# Designing a minibinder for a bacterial YbaB/EbfC nucleoid-associated protein

The helices of this bacterial YbaB/EbfC family protein set leucines and methionines right beside lysines, arginines and glutamates. A binder has to cover the oily side chains while leaving their charged neighbors either in water or next to a suitable partner.

Target sequence: MFDKLQQLKELKKMRDEAMSIQRALDQEVVEVEKRGVKVKVTLAQRFVSIEAQGRDDEDIKEAVNEAVKESQKQAARKMQQMGGLEGLKGMLGGS

Starting binder, 82 residues long: SDDDDEEILEILIEVFKILLRLFKPNVSPAKDADKEELEAILKKMEKLLEKVEKGGDKDYEEYAKEFKKLLAKFLDILAKNK

Folding the sequences together gives this model.
């Protein structure tokens, strides 16, 4: 049976690691251009810029949705490369 | 102690919110079964959070155990689906 003090130490480490992952993802930017609209968004889902270049609301919507999708895909890959998801699972699974 | 169990639950919730923020809009598992499991996990987590917020003198240890299981399954799905 795990000591609850040890559980708390591991969970606090897990929280710190999750925050570190979020910060690392926020340093990387994805640029998407779709229908003439350029969108820059971090891997932590923070929008850096949207350059609509005279395009209408539908084109802007499509470009933003694409940027979100691409950012999420790259964030998952980045976390896998860093070992972040496996590290978090290990900290949680240490019963 | 109840204080330790409450702190465990609070940290689990905090970690879940960070991960959800990073992945929520576009997690699209390749398998239909994984998609259904992810949706079920998210629903169960929402219901558990509602119980915790409304719960009064509820058993934090039981809430923490359930949340830990759901979080582990959530991480497994994220690791399989880039």
């Amino acid at each position: 049976m795990f000591d609850k003090l040890q559980q708390l130490k591991e969970l606090k480490k897990m929280r710190d690691e999750a925050m570190s992952i979020q910060r690392a993802l926020d340093q990387e930017v994805v640029e998407v251009e779709k229908r003439g609209v350029k969108v820059k968004v971090t891997l932590a889902q923070r929008f850096v810029s949207i350059e609509a270049q005279g395009r209408d609301d539908e084109d802007i919507k499509e470009a933003v949705n694409e940027a979100v999708k691409e950012s999420q895909k790259q964030a998952a890959r980045k976390m896998q490369q860093m070992g972040g998801l496996e590290g978090l699972k290990g900290m949680l699974g240490g019963s | 102690s109840d204080d330790d169990d409450e702190e465990i639950l609070e940290i689990l919730i905090e970690v879940f919110k960070i991960l959800l923020r990073l992945f929520k809009p576009n997690v699209s598992p390749a398998k239909d079964a994984d998609k259904e499991e992810l949706e079920a996990i998210l629903k169960k987590m929402e219901k558990l959070l509602e119980k915790v917020e409304k719960g009064g003198d509820k058993d934090y240890e039981e809430y923490a155990k359930e949340f830990k299981k759901l979080l582990a399954k959530f991480l497994d799905i994220l690791a399989k689906n880039k």

All the structures here are computer models of the binder with its target, and every outcome is a prediction drawn from them, with nothing measured. Each round makes paired edits to the binder, starting from the running best.

## Helix 1 and its flanks

Binder Asp5 forms a salt bridge with target Lys4, and binder Leu12 rests against target Leu11. What follows from Asp5→Thr with Leu12→Asp?

The pair is predicted to weaken binding severely and is discarded. The binder cannot be placed reliably, so its new contacts are unknown. Burying a carboxylate against leucine is a plausible cost, but removing the charge at position 5 could also matter.

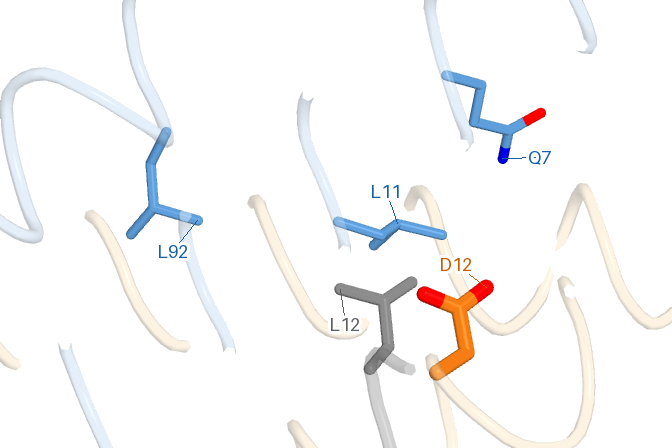
Leu12→Asp is shown near target Gln7, Leu11 and Leu92, with the old side chain gray, the new one orange and target residues blue. Throughout, dashed lines are the polar contacts of just the one model drawn; only those that persist from model to model count as bonds in the text.

Binder Ile8 lies against target Gln7, Leu8 and Leu11, while binder Asn26 meets target Gln72. How does the design respond to Ile8→Ala and Asn26→Thr?

These edits are predicted to be harmless but bring no gain, so the starting design stays. Ala8 only grazes the target leucines, and Thr26 still meets target Gln72. Bulk at position 8 appears dispensable.

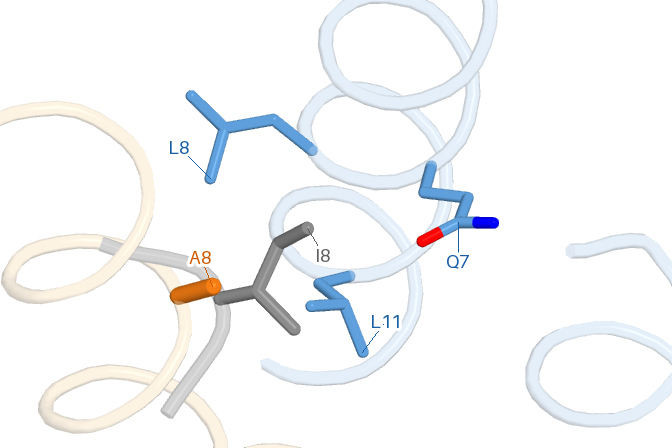
Ile8→Ala is shown with target Gln7, Leu8 and Leu11.

What do Asp4→Arg and Leu22→Thr do, given that the aspartate touches target Leu8 and the leucine touches target Gln22, Leu25 and Ala44?

Predicted binding hardly moves, and neither edit is kept. Arg4 brushes target Leu5 and Leu8, while Thr22 makes faint contact with target Ile21, Gln22 and Leu25. The original contacts may contribute little in this design.

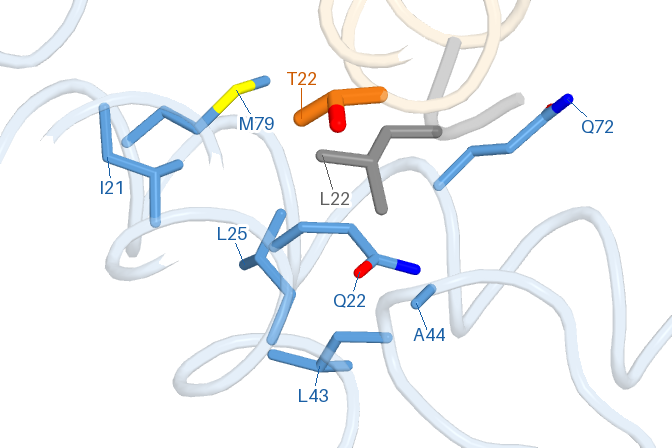
Leu22→Thr appears among target Ile21, Gln22, Leu25 and Ala44.

Binder Ile11 sits on target Leu11 and Lys12, and Glu61 in binder helix 3 pairs with target Lys4. What comes of Ile11→Leu with Glu61→Lys?

The round is predicted to be neutral, leaving the running best unchanged. The new leucine keeps the old partners and adds target Arg15, while Lys61 has no lasting partner. Either the salt bridge matters little or the added packing offsets its loss.

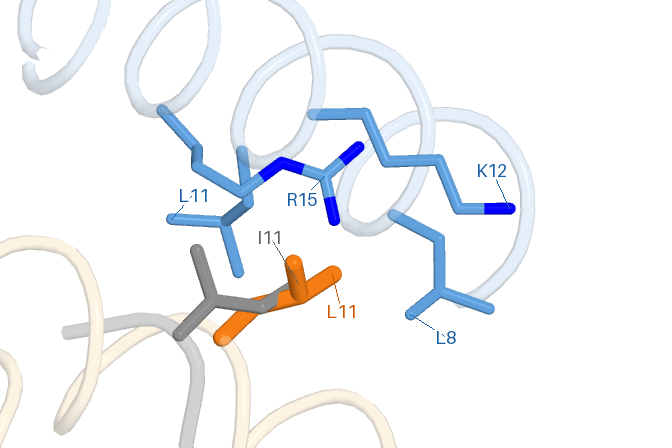
Ile11→Leu is drawn beside target Leu8, Leu11, Lys12 and Arg15.

Asp5→Ala replaces a salt-bridge partner of target Lys4, and Leu22→Ile reshapes the side chain touching target Gln22, Leu25 and Ala44. How does the complex fare?

Its predicted stability is about the same, and the edits are dropped. Ala5 loses steady contact and Ile22 retains only target Leu25. Binder Lys24 and Val27 now reach target Gln72, which may compensate.

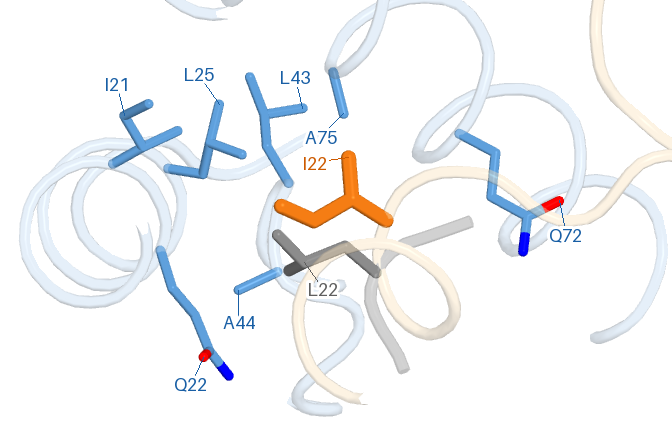
Leu22→Ile is shown near target Ile21, Gln22, Leu25 and Ala44.

Binder Ile8 contacts target Gln7, Leu8 and Leu11, whereas binder Arg21 just skims target Gln22, Gln45 and Gln72. What is the effect of Ile8→Leu with Arg21→Ser?

This combination is predicted to destabilize the complex and is set aside. The new leucine loses target Gln7, Ser21 skims only target Gln22, and binder Leu22 shifts partners. Since alanine was tolerated at position 8, leucine's shape or the missing arginine is a likelier cause than the lost Gln7 contact.

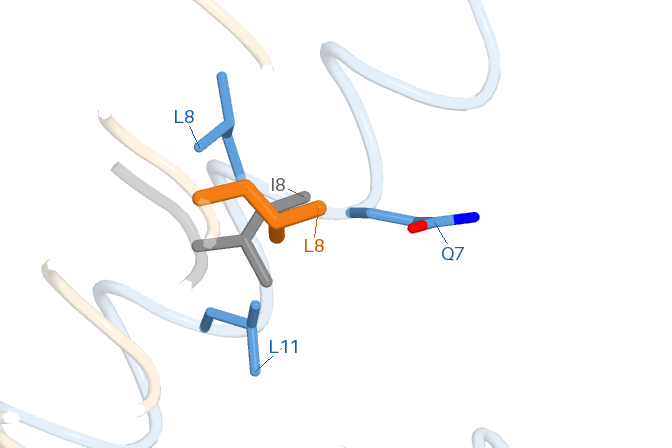
Ile8→Leu appears with target Gln7, Leu8 and Leu11.

Binder Glu7 touches target Leu8 and pairs with target Lys12, while binder Ala72 lies at the edge of target Leu92. What happens with Glu7→Arg and Ala72→Arg?

Together they are predicted to be harmless, though they do not displace the running best. Arg7 puts positive charge near target Lys12. Arg72 leans on target Leu92 and hydrogen-bonds to the backbone of target Gly93, so repulsion and new contact may cancel.

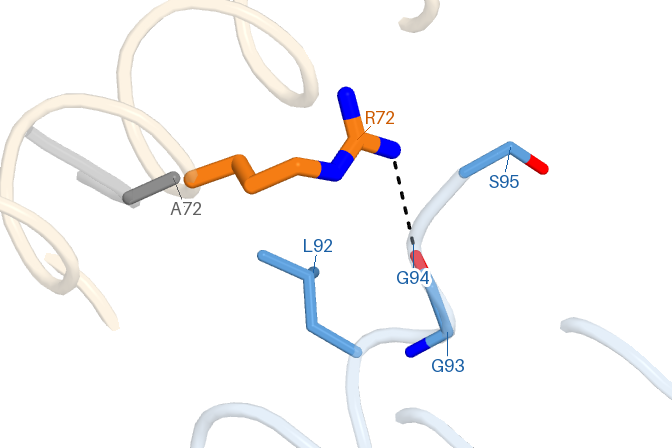
Ala72→Arg is drawn with target Leu92, Gly93, Gly94 and Ser95.

## The middle and far end of helix 1, with the binder's C-terminal region

Binder Val15 lies against target Met14 and Arg15, and binder Asn26 against target Gln72. What do Val15→Ile and Asn26→Leu bring?

They are predicted to strengthen binding, and both enter the running best. Ile15 extends to target Leu11, while Leu26 settles against target Ala75, Ala76 and Met79. Binder Leu75 also gains target Leu85. Both edits probably bury more nonpolar surface, although their contributions cannot be separated.

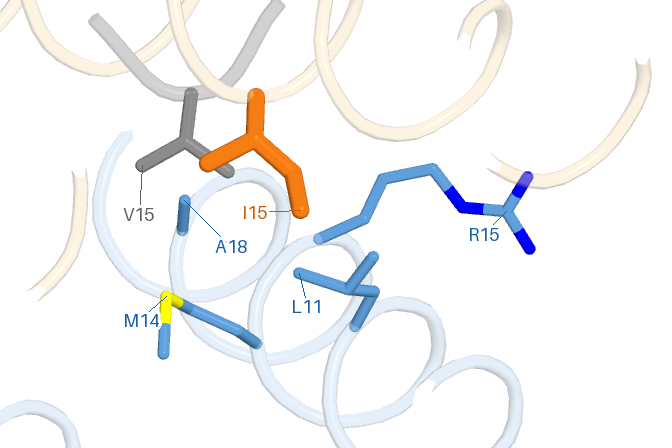
Val15→Ile is shown among target Leu11, Met14, Arg15 and Ala18.

Binder Pro29 now touches target Gln72, Lys73 and Ala76, and binder Lys68 pairs with target Glu10 while resting on target Leu92. How do Pro29→Glu and Lys68→Arg play out?

The pair is predicted to stabilize the complex, so both are carried forward. Glu29 touches target Lys73 and Ala76, and Arg68 keeps lysine's partners. Binder Ile18 gains target Gln22, and binder Leu26 gains target Leu85. Replacing proline may relax the helix while placing negative charge near a lysine, but arginine could share the credit.

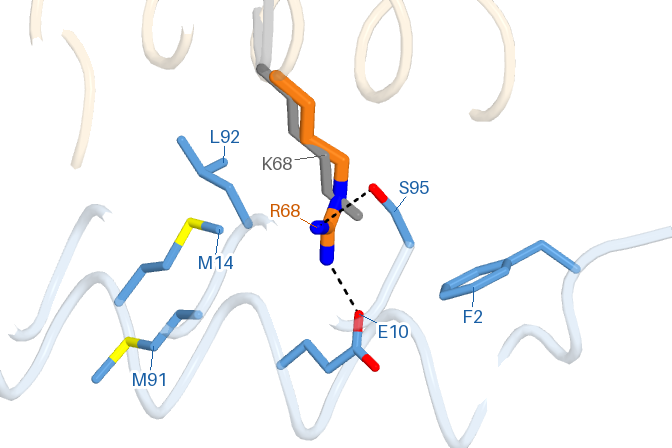
Lys68→Arg appears near target Glu10, Met14, Met91 and Leu92.

Binder Ile18 covers target Ala18, Met19 and Gln22, and binder Glu29 meets target Lys73 and Ala76. Where do Ile18→Thr and Glu29→Pro lead?

This round is predicted to be very harmful, and the running best stands. Thr18 loses target Gln22. Position 29 regains target Gln72, yet binder Leu26 loses target Leu85. A smaller, more polar residue at 18 and a constrained backbone at 29 may both disturb the fit.

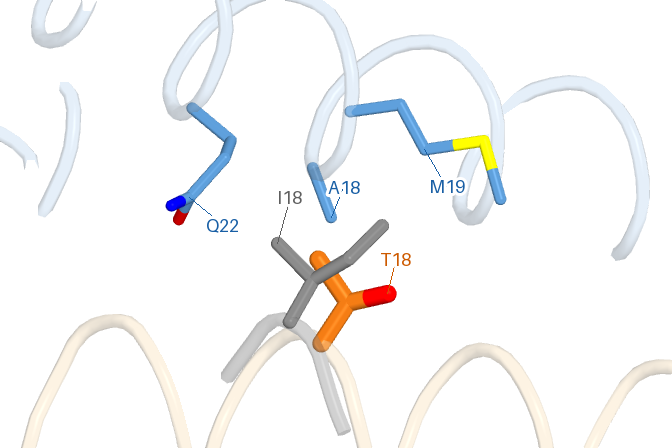
Ile18→Thr is drawn against target Ala18, Met19 and Gln22.

What if Ile18→Thr, at that same patch of target Ala18, Met19 and Gln22, comes with Asp5→Glu, which lengthens the partner of target Lys4?

The edits are predicted to weaken binding, though less than the previous pair, and are not kept. Glu5 preserves the salt bridge, and this time Thr18 loses target Met19. Because the edit at 5 is conservative, poorer hydrophobic coverage at 18 is the likelier cause.

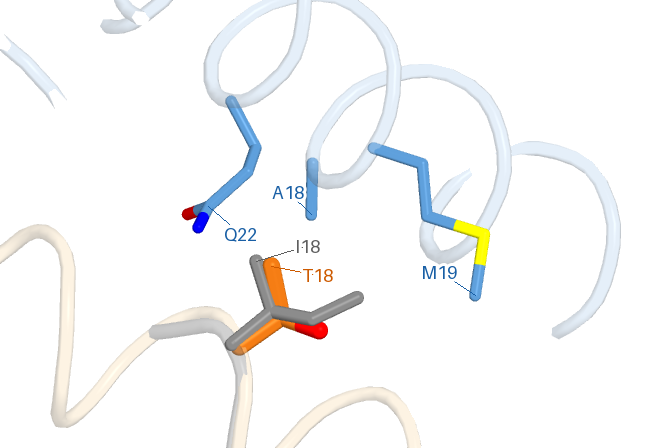
Target Ala18, Met19 and Gln22 are shown around Ile18→Thr.

Binder Glu29 contacts target Lys73 and Ala76, and the binder's terminal Lys82 forms a salt bridge with target Glu86. What results from Glu29→Pro with Lys82→Leu?

They are predicted to destabilize the complex greatly and are discarded. Leu82 trades the salt bridge for contact with target Ala76 and Leu85, while Pro29 has no persistent partner. Binder Leu12, Ile18 and Leu22 all lose contacts, suggesting a broad shift that either edit could drive.

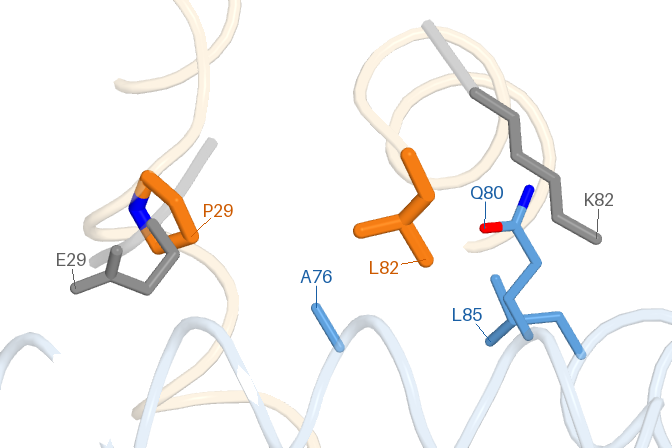
Lys82→Leu and Glu29→Pro are shown with target Ala76, Gln80 and Leu85, with the old binder overlaid on the new pose.

Neither Asp2 nor Ser28 of the binder touches the target consistently. What is expected of Asp2→Pro and Ser28→Asn?

The pair is predicted to be harmless, with no gain to carry forward. Pro2 stays out of the interface, and Asn28 only brushes target Gln72. Proline is often tolerated in the first turn of a helix, which may apply here.

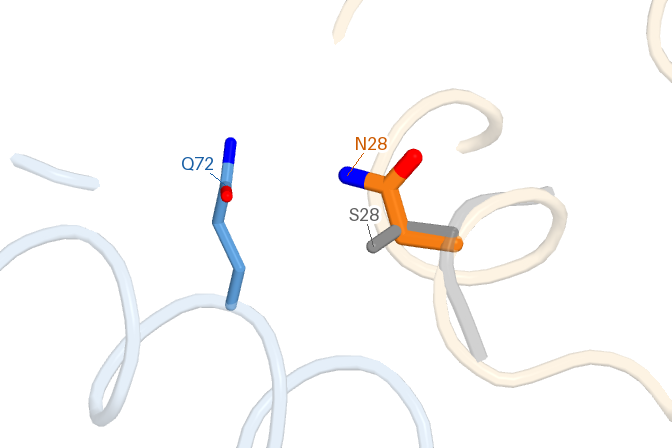
Ser28→Asn appears beside target Gln72.

## The faces opposite target Arg15 and Leu85

Binder Ile11 nestles against target Leu11, Lys12 and Arg15, and binder Leu75 against target Leu85, Leu88 and Lys89. How do Ile11→Thr and Leu75→Ile affect the design?

They are predicted to be harmful, so neither is retained. Thr11 no longer reaches target Arg15, and Ile75 loses target Leu85. Thinner packing on either binder helix could be responsible.

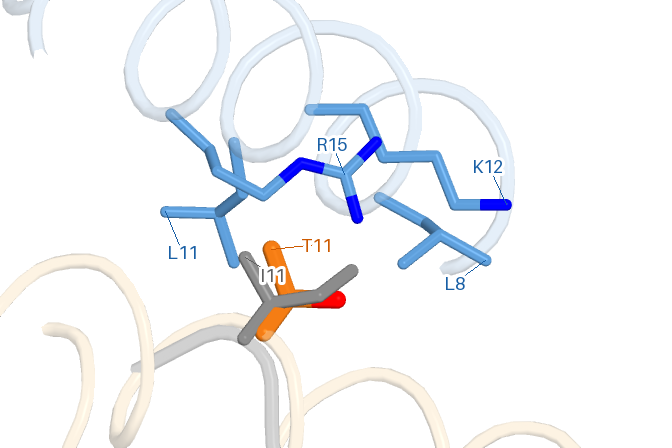
Ile11→Thr is drawn with target Leu8, Leu11, Lys12 and Arg15.

Binder Glu14 forms a salt bridge with target Arg15, while binder Leu26 sits among target Ala76, Met79, Gln80 and Leu85. What do Glu14→Arg and Leu26→Glu do?

These edits are predicted to weaken binding sharply and are rejected. Arg14 still touches target Arg15, but the salt bridge is gone. Glu26 scarcely reaches target Ala76, and binder Glu29 loses its partners. Like-charge repulsion and a carboxylate facing a mostly nonpolar patch are both plausible causes.

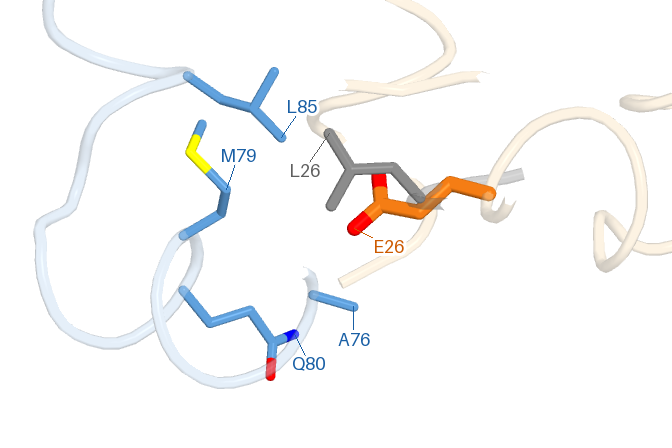
Leu26→Glu is shown with target Ala76, Met79, Gln80 and Leu85.

Ile11→Val shortens the side chain on target Leu11, Lys12 and Arg15, and Glu29→Pro replaces the one on target Lys73 and Ala76. What is the result?

The pair is predicted to destabilize the complex, leaving the running best in place. Val11 keeps the same partners, and Pro29 touches target Gln72 and Lys73. Binder Leu12, Ile18 and Leu22 lose the same contacts as when Pro29 accompanied Leu82. That recurrence points toward proline, although no round isolates it.

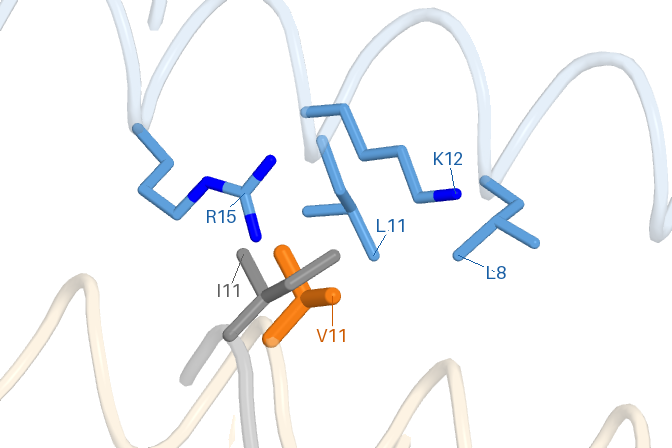
Ile11→Val appears near target Leu8, Leu11, Lys12 and Arg15.

## The whole interface

The best design overall carries Val15→Ile, Asn26→Leu, Pro29→Glu and Lys68→Arg. Together these edits are predicted to strengthen binding greatly over the start, and the interface is modeled with confidence.

Its sequence: SDDDDEEILEILIEIFKILLRLFKPLVSEAKDADKEELEAILKKMEKLLEKVEKGGDKDYEEYAKEFRKLLAKFLDILAKNK

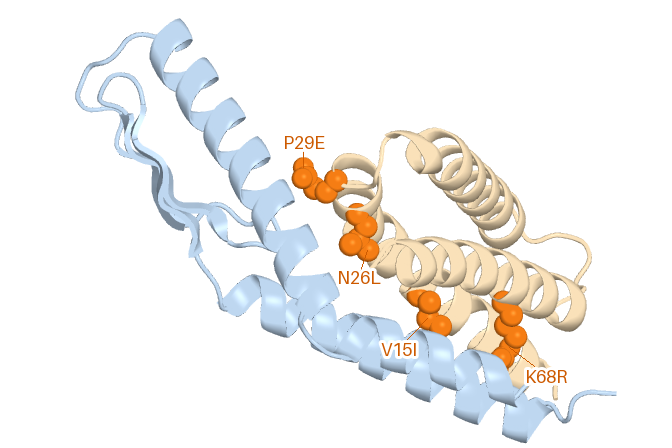
The whole complex is shown with the target pale blue, the binder pale orange and side chains that differ from the start as orange spheres.

The predictions favor a hydrophobic stripe along binder helix 1. This means isoleucine or leucine at 11, leucine at 12, and isoleucine at 15 and 18, covering the target from Leu11 to Gln22. Leucine at 26 continues the stripe onto target Ala76, Met79 and Leu85. From helix 3, binder Leu71 and Leu75 cover target leucines between positions 85 and 92.

Around this core, the favored design matches charges: binder Glu14 with target Arg15, binder Arg68 with target Glu10, binder Asp76 with target Lys89, and binder Lys82 with target Glu86. It also places Glu29 beside target Lys73. Binder positions 2, 4, 7, 22, 28 and 61 appear more forgiving in the designs where they were varied.

The predictions argue against acidic residues at binder positions 12 and 26, threonine at 11 or 18, positive charge at 14, and proline at 29. Each warning is an inference from paired edits, but together they favor full nonpolar coverage bordered by complementary charges.